Interviewer: The target is an HTH cro/C1-type domain-containing protein from Pseudomonadota: MDAGLAFGKILRERRKLAGLTQEKLALEADVQRNYVSLIERGVHQPTINVIFKLAAALKCQPSALIADVEAIANEAVET

The starting binder is an antibody Fv: VH: QVQLVQSGAEVKKPGASVKVSCKAFGYTFTKYFMHWVRQAPGQGLEWVGWIFLVNGRTNYAQKFQGRVTMTRDTSISTAYMELSRLRSDDTAVYYCARMYMRIDALNIWGQGTMVTVSS VL: DIQMTQSPSSVSASVGDRVTIACRASESEDSVFNWYQQRPGKAPQLLIYATSNLHSGVPSRFSGSGSGTDFTLTINSLQPEDFATYYCQQYRDYIITFGGGTKLEIK

Where do they meet?

Designer: Mainly on two helical stretches of the target, Lys9 to Leu17 and Asp68 to Asn74, and its acidic tail, Glu75 to Thr79. Binder residues carry H: or L: for the heavy or light chain, each numbered sequentially; target residues have no prefix. Every structure and outcome here is computed, not measured.

Interviewer: The first design has H:Phe33 to Tyr and H:Arg98 to Lys. The phenylalanine rests on Glu13, and the arginine forms a salt bridge with Glu78. Do these replacements damage binding?

Designer: They don't; predicted binding improves, and this becomes the running best. H:Tyr33 keeps the packing and adds a hydrogen bond to Glu13, while H:Lys98 keeps the bridge. A hydroxyl suits that carboxylate, though this design cannot separate the replacements.

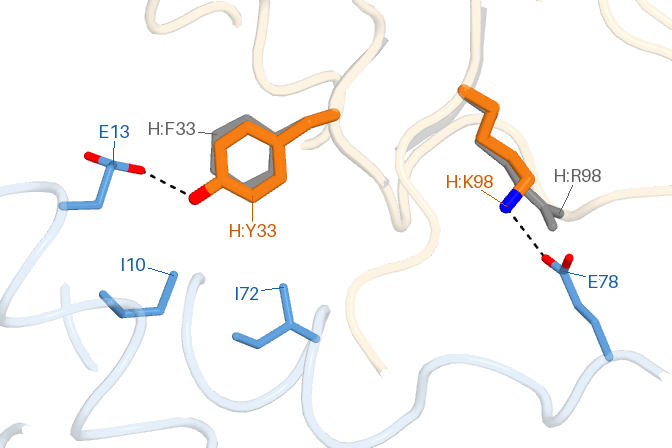
H:Phe33 to Tyr and H:Arg98 to Lys, with old side chains gray, new ones orange, and target residues including Glu13 and Glu78 blue. Here and below, any dashes link polar atoms that lie close in one sampled model; some don't hold up in repeat predictions, and the text doesn't count them.

Interviewer: H:Tyr100 lies against Glu75 and Glu78, and both it and H:Asn107 hydrogen-bond to Glu78. Should H:Tyr100 to Leu with H:Asn107 to Asp bind worse than the running best?

Designer: Yes, it is predicted to. The leucine keeps only Glu75, the aspartate has no lasting partner, and H:Lys98 loses its bridge. Releasing Glu78 is the likely cost.

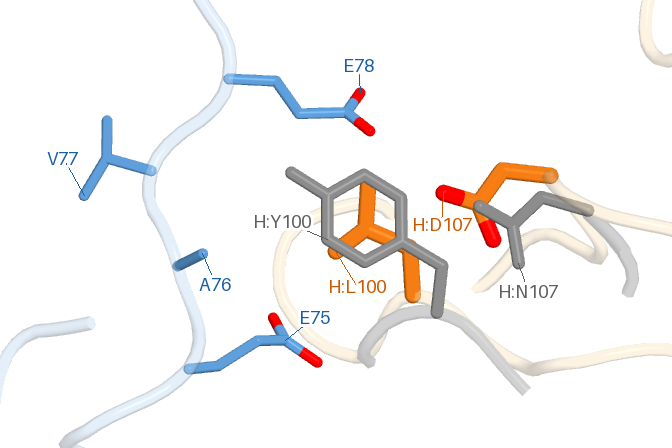
H:Tyr100 to Leu and H:Asn107 to Asp, beside Glu75 through Glu78.

Interviewer: H:Trp50 sits against Glu13. H:Arg102 touches Met1 and Val77 and holds Glu75 by charge and hydrogen bonds. How do H:Trp50 to Asn and H:Arg102 to Leu affect the favourability of binding?

Designer: It goes down sharply in the prediction. The asparagine makes no stable contact, the leucine moves to Leu5 and Ala6, and the binder shifts, taking H:Phe52 off Asp68 and Ile72. Losing two supports together may explain the movement.

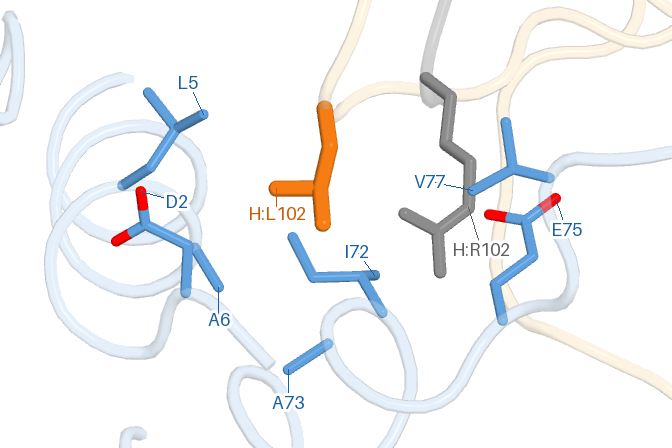
H:Arg102 to Leu, with Leu5, Ala6, Glu75 and Val77.

Interviewer: Take H:Asn107 to Leu and L:Asp30 to Asn. The old residues hydrogen-bond to Glu78 and bridge to Arg12, respectively. Does this damage binding?

Designer: It does; modelled binding suffers. The leucine meets Glu78 but cannot hydrogen-bond through its side chain, L:Asn30 only grazes Arg12, and H:Arg102 loses its bridge to Glu75. The lost polar contacts probably matter, but neither replacement is isolated.

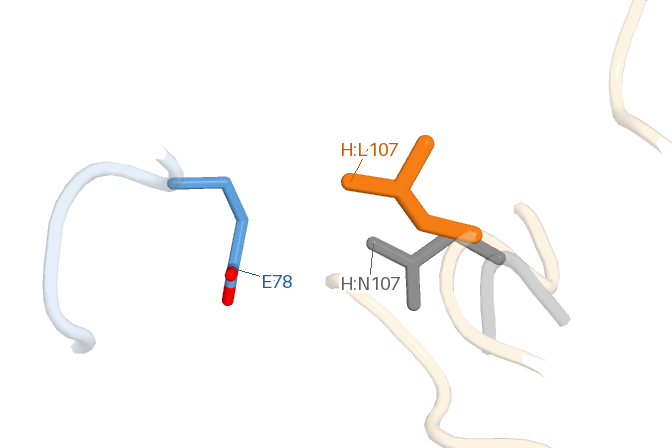
H:Asn107 to Leu, beside Glu78.

Interviewer: H:Val54 just brushes Ala71. H:Arg57 bridges to Glu13 and Asp68 and lies against Arg14 and Leu17. Should H:Val54 to Gly with H:Arg57 to Asp bind worse?

Designer: Yes, far worse by prediction. The binder cannot be placed reliably, so its new contacts are unknown. An acid between two target acids would plausibly be repelled, and glycine may also loosen the loop.

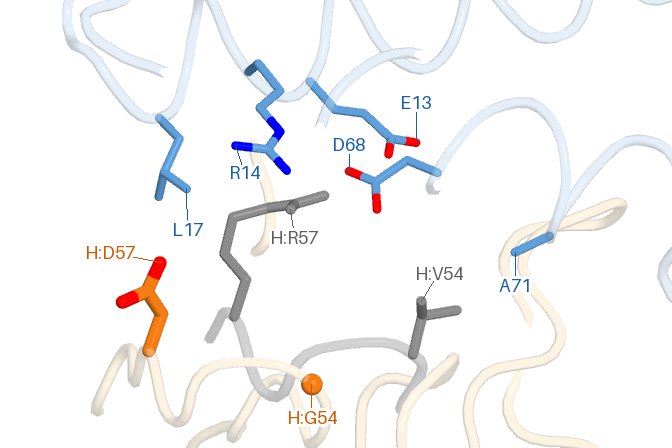
H:Arg57 to Asp and H:Val54 to Gly, with Glu13, Arg14, Asp68 and Ala71.

Interviewer: H:Thr58 hardly reaches Leu17, whereas H:Arg102 grips Glu75. What do H:Thr58 to Phe and H:Arg102 to Asn do to favourability?

Designer: It is about unchanged in the prediction, so the running best stays. The phenylalanine remains peripheral, and the asparagine touches only Met1. H:Lys98 switches its bridge from Glu78 to Glu75, perhaps compensating for the missing arginine.

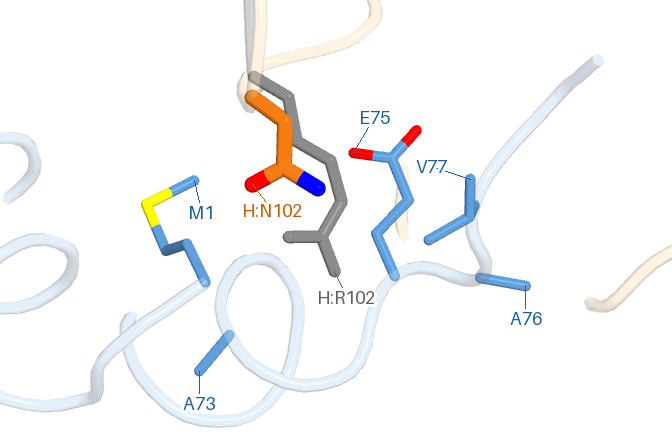
H:Arg102 to Asn, with Met1, Glu75 and Val77.

Interviewer: H:Trp50 and L:Tyr94 both rest on Glu13, and the tyrosine hydrogen-bonds to Lys9's backbone. Is binding harmed by H:Trp50 to Lys with L:Tyr94 to Asn?

Designer: It is; computed binding weakens. The lysine scarcely meets Glu13 despite their opposite charges. The asparagine touches Glu13 and bonds to its backbone, while L:Asp93 loses its bridge to Arg12. Aromatic bulk seems to suit this patch better.

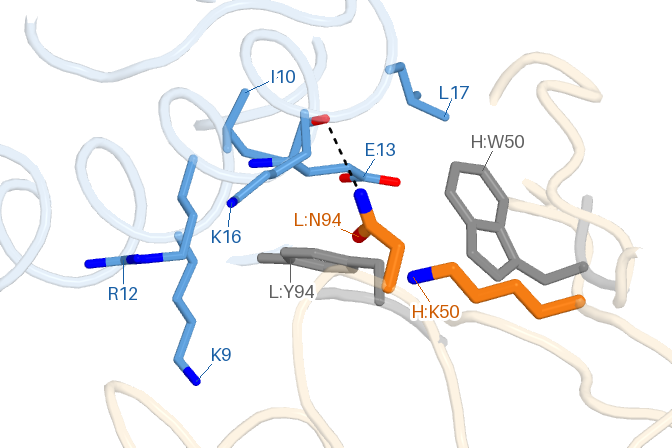
L:Tyr94 to Asn and H:Trp50 to Lys, with Lys9, Arg12, Glu13 and Leu17.

Interviewer: Back at the tail, H:Tyr100 covers Glu75 and shares Glu78 with H:Asn107. Should H:Tyr100 to Asp with H:Asn107 to Asp bind worse?

Designer: Yes, it is expected to fall below the running best. H:Asp100 sits near the like-charged Glu75, and H:Asp107 finds no steady partner. The H:Lys98 bridge and H:Arg102's hydrogen bonds to Glu75 disappear, consistent with the acidic tail being repelled.

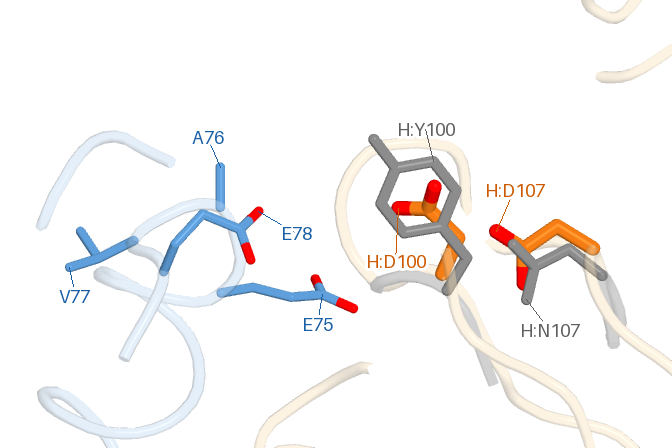
H:Tyr100 to Asp and H:Asn107 to Asp, beside Glu75 through Glu78.

Interviewer: How is favourability affected by H:Arg102 to Lys with H:Asn107 to Asp, where the old residues hold Glu75 and Glu78, respectively?

Designer: It is predicted to go down. The lysine only skims Met1 and Glu75, and the aspartate is again unpaired. H:Lys98 and H:Tyr100 both release Glu78. That recurring loss casts suspicion on H:Asp107, although it has not appeared alone.

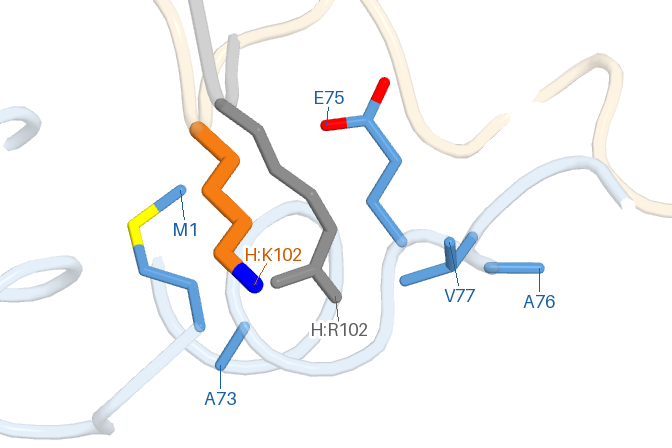
H:Arg102 to Lys, with Met1, Glu75 and Val77.

Interviewer: H:Phe52 presses against Asp68 and Ile72, while H:Thr58 is at the fringe of Leu17. Do H:Phe52 to Asn and H:Thr58 to Leu damage binding?

Designer: They do; predicted binding suffers badly, leaving no trustworthy arrangement to inspect. My inference is that a small polar residue cannot supply the ring's hydrophobic packing, though the leucine may contribute.

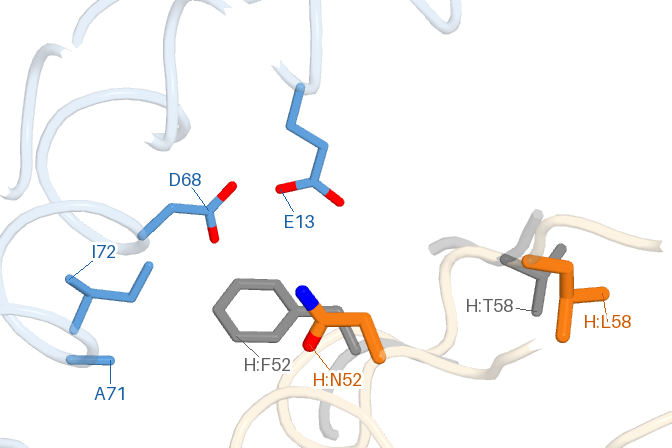
H:Phe52 to Asn and H:Thr58 to Leu, with Glu13, Asp68, Ala71 and Ile72.

Interviewer: H:Lys31 only brushes Ala71 and Asn74, and L:Asp30 bridges to Arg12. Should H:Lys31 to Asn with L:Asp30 to Asn bind worse?

Designer: No, it is predicted to bind better, and both replacements join the running best. H:Asn31 and H:Val54 settle against Ala71, while L:Asn30 touches Arg12 without the bridge. The shorter H:Asn31 may fit the helix more closely, but the credit belongs to the pair.

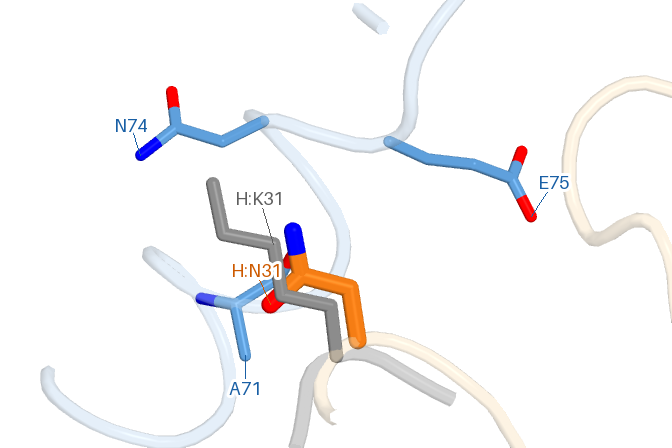
H:Lys31 to Asn, with Ala71, Asn74 and Glu75.

Interviewer: L:Tyr94 to Phe removes the hydroxyl from a residue that bonds to Lys9's backbone and rests on Glu13. What happens to favourability?

Designer: It is essentially unaffected in the prediction, and the tyrosine stays. Phenylalanine lies against Lys9 and Glu13, suggesting that the ring matters more than the hydrogen bond.

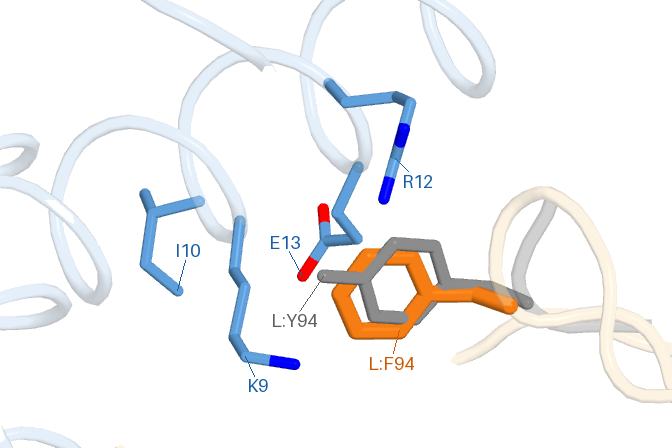
L:Tyr94 to Phe, with Lys9, Ile10, Arg12 and Glu13.

Interviewer: H:Lys98 bridges to Glu78. Does H:Lys98 to Arg, restoring the starting residue, damage binding?

Designer: It doesn't; modelled binding improves, giving a new running best. The bridge persists, while H:Asn31 and H:Tyr32 gain hydrogen bonds to the backbones of Asn74 and Ala76, respectively. Arginine's broader charged group may position the tail better. This also suggests that H:Tyr33 drove the first design's gain.

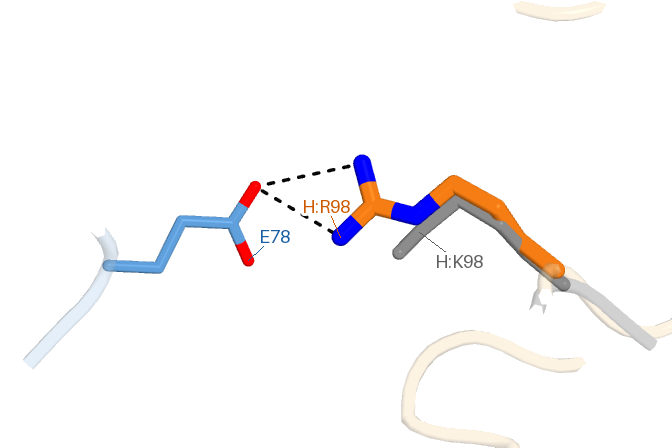
H:Lys98 to Arg, beside Glu78.

Interviewer: H:Phe52 now contacts Ile10, Asp68, Ala71 and Ile72, and L:Tyr94 meets Lys9, Arg12 and Glu13. Should H:Phe52 to Leu with L:Tyr94 to Phe bind worse?

Designer: No, about the same by prediction, and neither is carried forward. The leucine keeps only Asp68, and L:Phe94 rests on Lys9 and Glu13. The contacts don't explain why so little is lost; staying hydrophobic at H:52 may suffice.

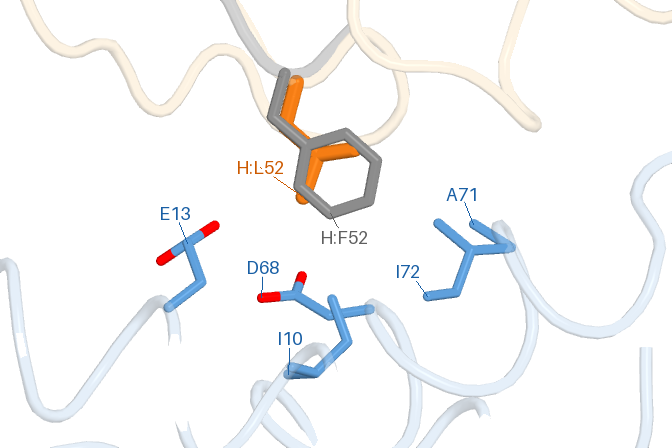
H:Phe52 to Leu, with Ile10, Asp68, Ala71 and Ile72.

Interviewer: H:Arg102 now touches Met1 and hydrogen-bonds to the backbones of Ala73 and Glu75. How does H:Arg102 to Tyr affect favourability?

Designer: Computed favourability goes down. The tyrosine bonds to Met1's backbone and lies against Met1 and Val77, but gives up Ala73 and Glu75. A bulky, rigid ring probably fits this polar stretch poorly.

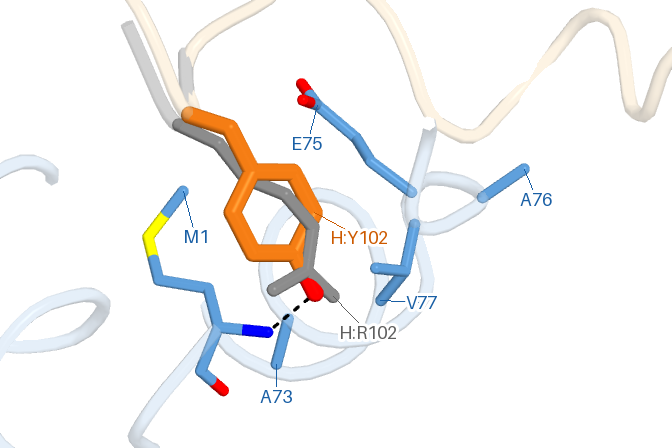
H:Arg102 to Tyr, with Met1, Ala73, Glu75 and Val77.

Interviewer: Which design is best overall?

Designer: The one carrying H:Lys31 to Asn, H:Phe33 to Tyr and L:Asp30 to Asn, with H:Arg98 restored: VH: QVQLVQSGAEVKKPGASVKVSCKAFGYTFTNYYMHWVRQAPGQGLEWVGWIFLVNGRTNYAQKFQGRVTMTRDTSISTAYMELSRLRSDDTAVYYCARMYMRIDALNIWGQGTMVTVSS VL: DIQMTQSPSSVSASVGDRVTIACRASESENSVFNWYQQRPGKAPQLLIYATSNLHSGVPSRFSGSGSGTDFTLTINSLQPEDFATYYCQQYRDYIITFGGGTKLEIK

It is predicted to bind far better than the start, with a confidently modelled interface.

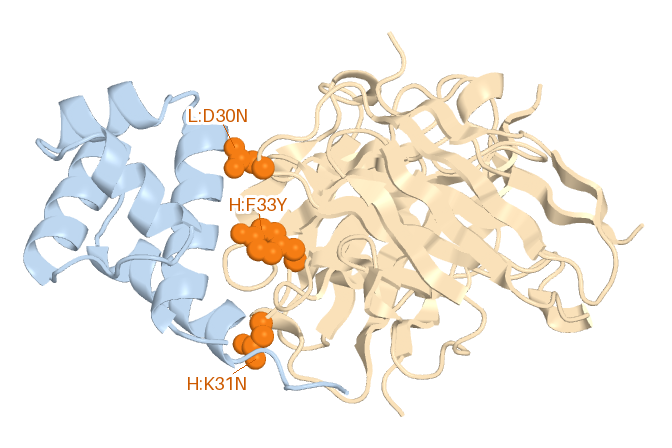
The whole final complex, target pale blue and binder pale orange, with side chains that differ from the start as orange spheres.

Interviewer: What does this target want from a binder?

Designer: At the acidic tail, the predictions favour positive charge and hydrogen-bond donors: H:Arg98 over lysine, with H:Tyr100 and H:Asn107 around Glu78. H:102 prefers arginine to tyrosine, although asparagine is tolerated in one pairing.

On the helices, they favour rings around Glu13: H:Tyr33, H:Trp50, and tyrosine or phenylalanine at L:94. They also favour a hydrophobic residue at H:52, H:Arg57 between Glu13 and Asp68, and asparagines together at H:31 and L:30. H:Asp104 pairs with Lys9, and L:Asp93 with Arg12 and Lys16, though neither is varied.

The predictions argue against acids at H:57, H:100 or H:107, and against trading the rings at H:50, H:52 or L:94 for smaller polar side chains. Those warnings come from paired replacements, so each position's share remains uncertain.